Client: The target is a DUF1652 domain-containing protein from Pseudomonas: MAISPLELRHIVECGFLPMQCRCSIDERGFLSIDLVDPASGRNLVAGGISVAELSTSRAIANFIAELKTKVASSSDANIRNTA

My starting nanobody is: QVQLVESGGGLVQAGDSLRLSCAASGRTSSINTMAWFRQAPGKEREFVAAIRWSDGGTYYADSVRGRFTISKDNAKNTVNLRMNSLKSEDTAIYYCAASRTPGNYFIETPEFYDYWGQGTQVTVSS

This is the structural model for those sequences.
């Protein structure tokens, strides 16, 4: 049972808070995302994410956590922030 | 450490084709994605194309989709960019980049790439 594109977009955008997240899903089922960390002003742009790979709550949570960590490492200039 | 070396740049005329290569050496098993970026004089470095090492999945900037093809040669740890129908606006230094970030997505933001080559010049004259 697939999550609707609207539900997926909502889950992803809410999951990134307080980071600003704009995401879109095209008609072929690929997600694009633009993240901005409001504290630092740093951003990450990514695309080509297959919605099929985001079909479970665990996959969505892992995706969100990974990108949050990536942006936080860049924005803080703390070289030991993540491994 | 990973070292990336680009080759294949040069001077060509509009409408021509050119093939760039990027050879990776060192601890290459840590690489998840390889990508090409380019930087024209006075402009910021921009994303061109990327390929995921594990499955060969590809992703292209809109400005090059349909004209450029990224591919990999696993036996040689090499990524190629075949550039067809070149235009003067494709003139730039082309950089190979690699990311250790796992996942099924392609990062377009240069600051998140871990390894970079020194670049190869592509000049397209009219």
């Amino acid at each position: 049972m697939a999550i609707s594109p609207l539900e997926l977009r909502h889950i992803v955008e809410c999951g990134f808070l307080p980071m600003q997240c704009r995401c879109s899903i095209d008609e072929r089922g690929f997600l694009s995302i633009d993240l901005v960390d409001p504290a630092s002003g740093r951003n990450l742009v990514a695309g080509g994410i297959s919605v099929a790979e985001l079909s479970t709550s665990r996959a969505i949570a892992n995706f969100i956590a990974e990108l949050k960590t990536k942006v936080a490492s860049s924005s803080d200039a703390n070289i030991r922030n993540t491994a | 450490q990973v070292q990336l070396v680009e080759s294949g740049g040069g001077l060509v005329q509009a409408g021509d084709s050119l093939r760039l290569s990027c050879a990776a050496s060192g601890r290459t098993s840590s690489i998840n994605t390889m990508a090409w970026f380019r930087q024209a004089p006075g402009k910021e470095r921009e994303f061109v194309a990327a390929i995921r090492w594990s499955d060969g999945g590809t992703y292209y900037a809109d400005s090059v989709r349909g004209r450029f093809t990224i591919s990999k040669d696993n036996a040689k740890n090499t990524v190629n960019l075949r550039m067809n129908s070149l235009k003067s606006e494709d003139t730039a230094i082309y950089y190979c980049a690699a990311s250790r970030t796992p996942g099924n997505y392609f990062i377009e933001t240069p600051e998140f790439y871990d390894y970079w080559g020194q670049g190869t010049q592509v000049t397209v004259s009219s």

Where does it sit?

Consultant: Its CDR3 loop pairs backbone to backbone with a target strand at Val45 and Gly47, and reaches the helix carrying the target's Leu67 and Lys70. Numbering is sequential along each chain, not an antibody scheme. Every structure and binding effect here is computed, not measured.

Client: Would T101I+N104M+Y105W+E108L improve the binder?

Consultant: Probably not; it looks far worse, with no reliable pose. These CDR3 edits remove Thr101's hydrogen bond to target Lys70 and enlarge Tyr105, which lies against target Ile49, Phe63 and Leu67. Either might hurt, but none is isolated.

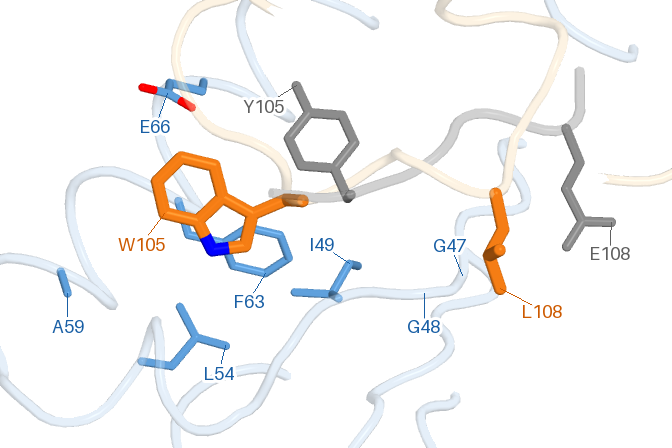
Y105W and E108L near target Gly47, Ile49 and Phe63, with old side chains gray, new ones orange and target residues blue. In every panel, a dashed line is a polar contact in that particular model; the text goes by what most predictions agree on, which may be fewer bonds.

Client: Would P102Y+E111G count as affinity maturation?

Consultant: Yes, predicted affinity rises, and this mutant becomes the parent, the base for further edits. Pro102 only grazes target Glu66, and Glu111 target Arg42. Neither replacement makes a lasting contact, so contacts don't explain the gain.

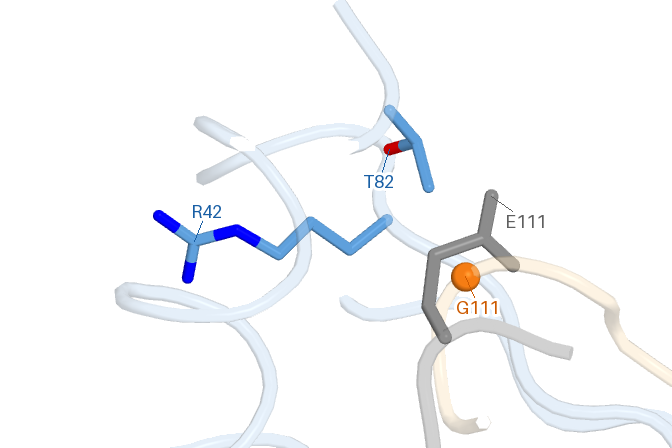
E111G near target Arg42 and Thr82.

Client: In which direction does F106D+E108N+G111R+Y113I push binding?

Consultant: Sharply downward in the prediction, which finds no dependable pose. Binder residues 106 and 108 supply the backbone pairing with target Gly47 and Val45. Aspartate and asparagine favor extended strands only weakly, which may contribute.

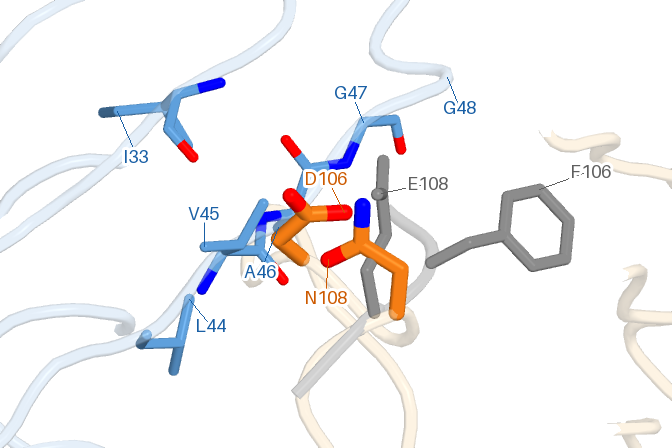
F106D and E108N laid onto the parent's pose, beside target Val45 to Gly47.

Client: How's binding affected by T101Q?

Consultant: Positively, by prediction, so it joins the parent. Gln101 keeps threonine's packing against target Lys70 but gives up its hydrogen bond, while binder Tyr105 gains both with that lysine. Binder Phe112 loses touch with target Val71. The longer side chain may let the loop settle better around Lys70.

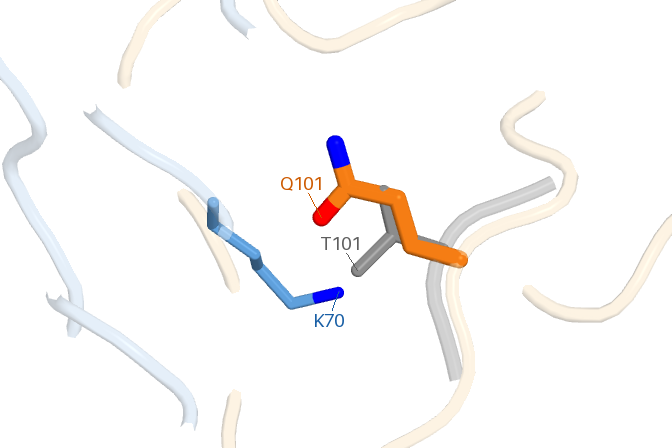
T101Q beside target Lys70.

Client: Does binding get worse or better with Y102F+Y105A+F106I+I107F?

Consultant: Much worse, most likely; no convincing pose emerges. In the parent, Tyr105 packs against target Ile49 and Leu67 and hydrogen-bonds to Glu66 and Lys70. Alanine has neither the ring nor the hydroxyl, making it a suspect, though the other edits may share the blame.

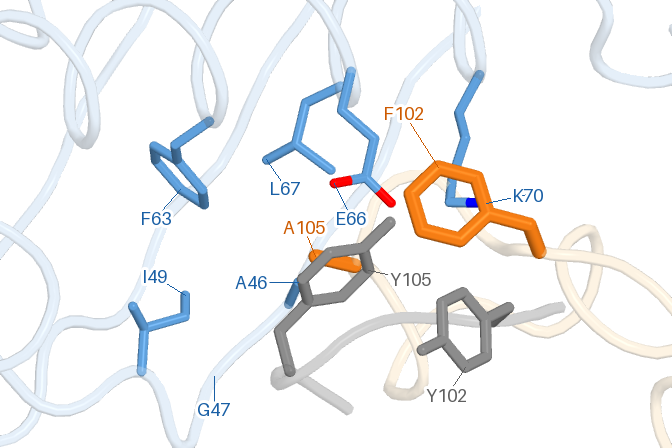
Y105A and Y102F laid onto the parent's pose, near target Ile49, Glu66, Leu67 and Lys70.

Client: Where does G111Y+F112S stand relative to the parent?

Consultant: Far behind in predicted binding. Tyr111 trades glycine's backbone bond to target Asn78 for contacts with Arg42, Asn43 and Ser74. But where Phe112 rests against target Leu44, Lys70, Ser74 and Asn78, serine merely brushes Leu44 and Ser74. The new contacts apparently cannot make up for the losses.

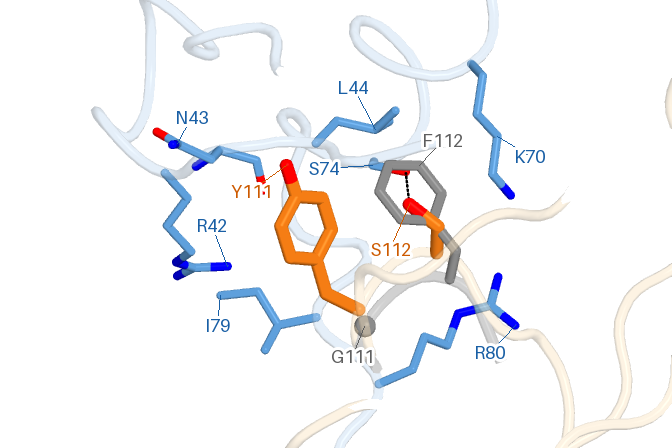
G111Y and F112S among target Arg42, Asn43, Leu44 and Ser74.

Client: Would F106Y make the binder better?

Consultant: Probably not; it looks far worse, without a trustworthy pose. Phe106 bonds to target Gly47 through its backbone, which tyrosine shares, so that contact doesn't explain it. Perhaps the added hydroxyl lacks room or a polar partner.

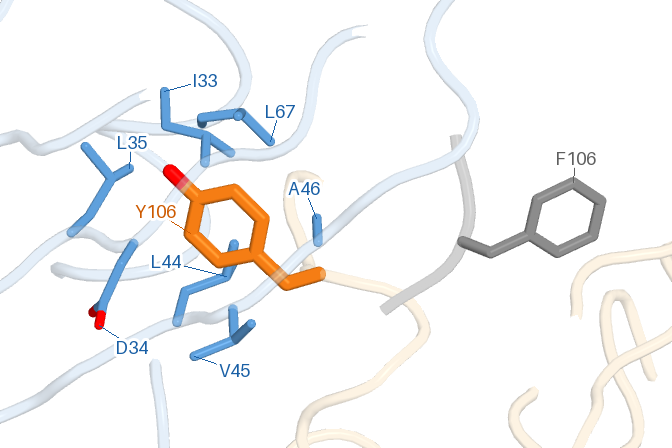
F106Y laid onto the parent's pose, near target Leu35, Leu44 and Ala46.

Client: Is N32Y an affinity-maturing change?

Consultant: No, predicted affinity stays about flat, so the parent stands. Neither side chain at this CDR1 position holds a target contact. Binder Tyr102 gains a backbone bond to target Lys70, while Asn104 and Tyr105 lose bonds to target Glu53 and Lys70, perhaps cancelling out.

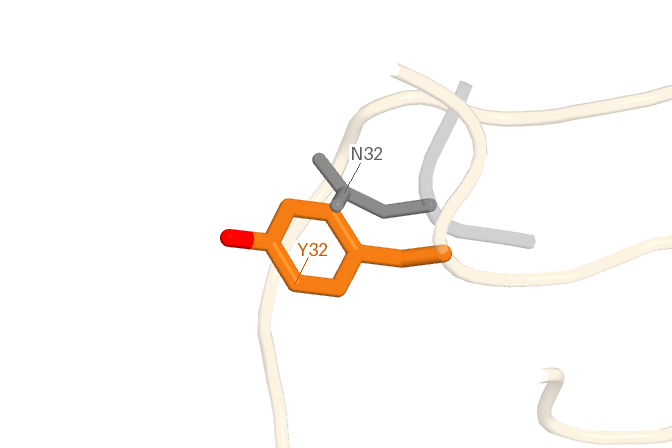
N32Y, with no target residue close enough to draw.

Client: Which way does F106L+G111A push binding?

Consultant: Far downward, as modelled, with no settled pose. Both positions bond through backbone, to target Gly47 and Asn78 respectively. Leucine lacks the flat ring and alanine restricts backbone angles; either could unsettle the loop.

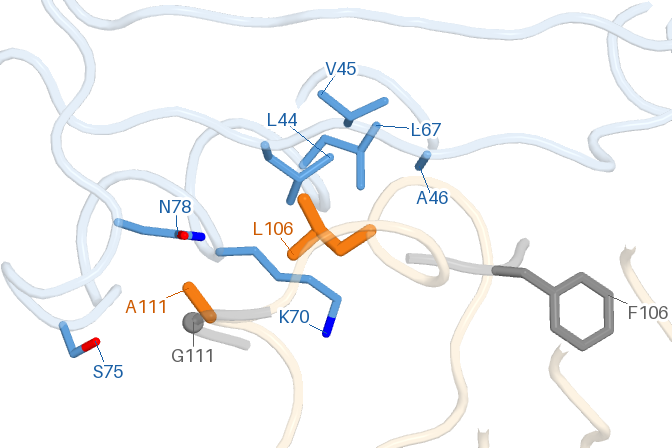
F106L and G111A laid onto the parent's pose, near target Leu44, Ala46 and Asn78.

Client: How's binding affected by N32Y+M34I+G57S+E108V?

Consultant: Positively, the prediction says, and all four are carried forward. Only residue 108 steadily touches the target, and valine keeps glutamate's backbone bond and packing with target Val45. A branched, nonpolar residue suits strand pairing, but the credit cannot be assigned. As with N32Y alone, a bond to target Lys70 passes from Tyr105 to Tyr102's backbone.

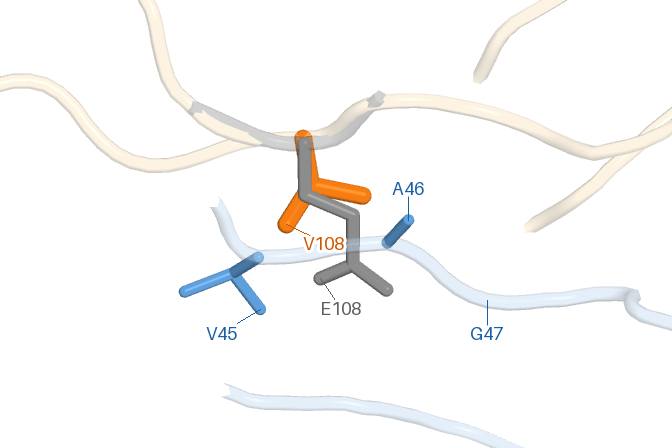
E108V beside target Val45, Ala46 and Gly47.

Client: Is binding worse or better with F106I?

Consultant: Worse, most likely. The backbone bond to target Gly47 survives, and new contacts even appear, including binder Ile107 against target Leu44. Contacts don't explain the drop; the ring may help shape the loop.

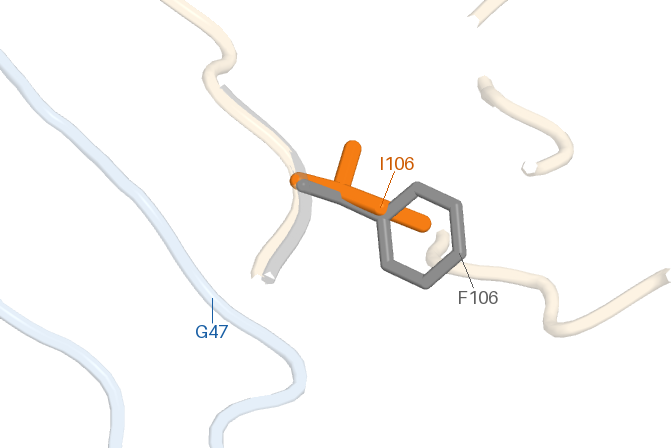
F106I beside target Gly47.

Client: Where does F112A stand against the parent?

Consultant: Far behind, by prediction. Ala112 makes a backbone bond to target Lys70, but the ring's packing against Leu44, Lys70, Ser74 and Asn78 is gone, as is Tyr102's bond to Lys70. Extra packing by other loop residues doesn't compensate. With the serine mutant, this suggests position 112 needs nonpolar bulk.

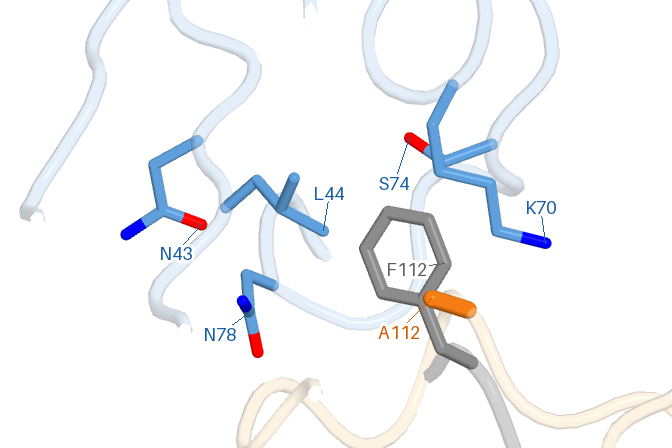
F112A among target Leu44, Lys70, Ser74 and Asn78.

Client: Would V108I+T109S make a better binder?

Consultant: Probably not; it looks worse. Ile108 keeps its hold on target Val45 and also reaches Ala46. Ser109 keeps threonine's bond to the Val45 backbone and adds a backbone pairing. The contacts give no reason for the decline, though serine is a poorer strand former than threonine.

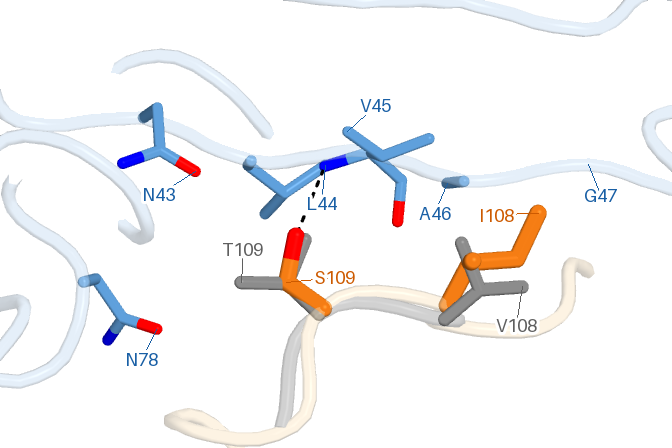
T109S and V108I along target Asn43 to Gly47.

Client: Would Y102L+N104R+V108E+G111D mature affinity?

Consultant: No, it erodes predicted affinity severely, and the pose shifts. Leu102 leaves target Lys70 for Phe30 and Gly48. Arg104 loses asparagine's bond to target Glu53 despite its complementary charge. Glu108 only skims the strand, and Asp111 lets go of target Asn78. Glutamate pairs normally in the starting design, so the combination is the likelier problem.

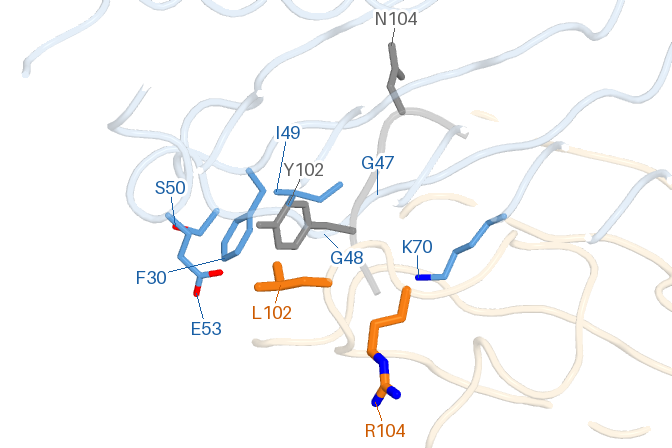
N104R and Y102L near target Phe30, Gly48, Glu53 and Lys70, with the parent laid onto the mutant's pose.

Client: In which direction does F106V push binding?

Consultant: Downward, in the prediction. As with isoleucine, the bond to target Gly47 persists and binder Ile107 gains packing against target Leu44. A strand-friendly side chain seems insufficient to replace phenylalanine.

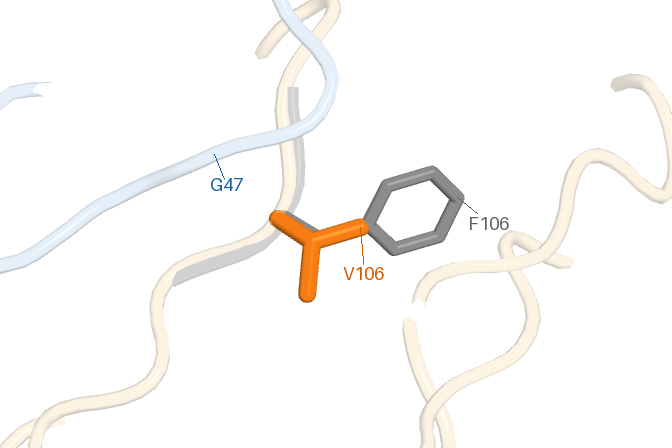
F106V beside target Gly47.

Client: What does N104W+F106H do to binding?

Consultant: It is expected to weaken it greatly, and no credible pose appears. Tryptophan replaces the small amide bonded to target Glu53, while histidine puts a polar ring at the position paired with target Gly47. Either could be responsible.

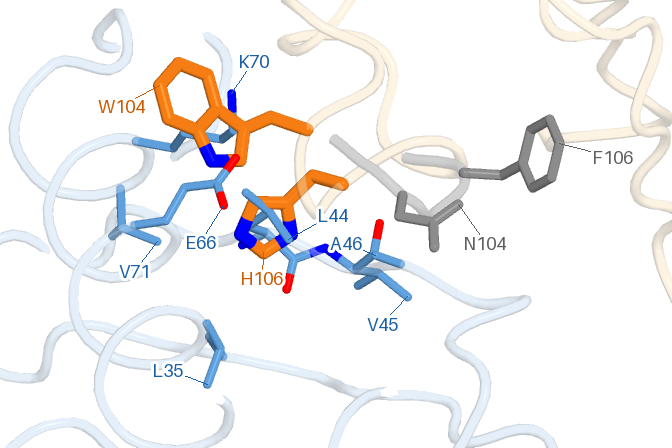
N104W and F106H laid onto the parent's pose, near target Leu44, Ala46 and Lys70.

Client: Does binding get worse or better with F106Y+I107A+P110D+G111L?

Consultant: Much worse, most likely, with no reliable pose. Ile107 only lightly touches the target strand and Lys70, Pro110 has no steady contact, and Gly111 bonds to target Asn78. F106Y alone has a similar effect on an earlier parent, so this says little about the others.

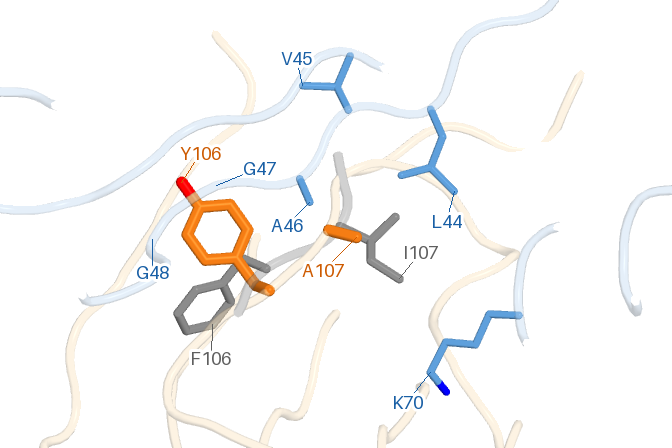
F106Y and I107A near target Leu44 to Gly48 and Lys70.

Client: Which design is best overall?

Consultant: The one carrying N32Y+M34I+G57S+T101Q+P102Y+E108V+E111G. It is predicted to bind far better than the start, with a confidently modelled interface: QVQLVESGGGLVQAGDSLRLSCAASGRTSSIYTIAWFRQAPGKEREFVAAIRWSDGSTYYADSVRGRFTISKDNAKNTVNLRMNSLKSEDTAIYYCAASRQYGNYFIVTPGFYDYWGQGTQVTVSS

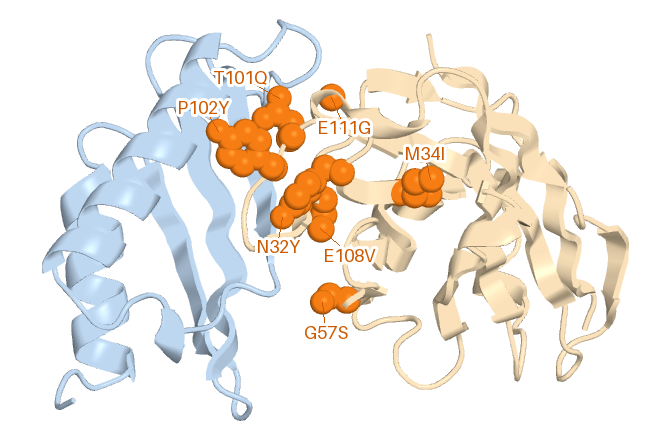
The final complex, with the target pale blue, the binder pale orange and side chains that differ from the start as orange spheres.

Client: So what does this target want from a binder?

Consultant: The predictions favor a CDR3 that pairs with the target's strand and packs against the neighboring helix. Binder Phe106 bonds to target Gly47, while Val108 and Thr109 hold target Val45, and Tyr59 in CDR2 covers target Gly47 and Gly48.

They favor a large nonpolar ring at 112, against target Leu44 and Lys70. Tyrosine at 105 offers packing with target Ile49 and Leu67 plus a bond to Glu66, though it is never changed alone. Glutamine beats threonine at 101 and, in the final model, bonds to target Lys70, as does Tyr102's backbone. Asn104 meets target Glu53, and Gly111's backbone meets target Asn78.

Avoid shrinking Phe112 or replacing Phe106, even with tyrosine. Every mutant replacing Gly111 also fares badly, although always with other edits. Above all, extra contacts alone do not mean better predicted binding.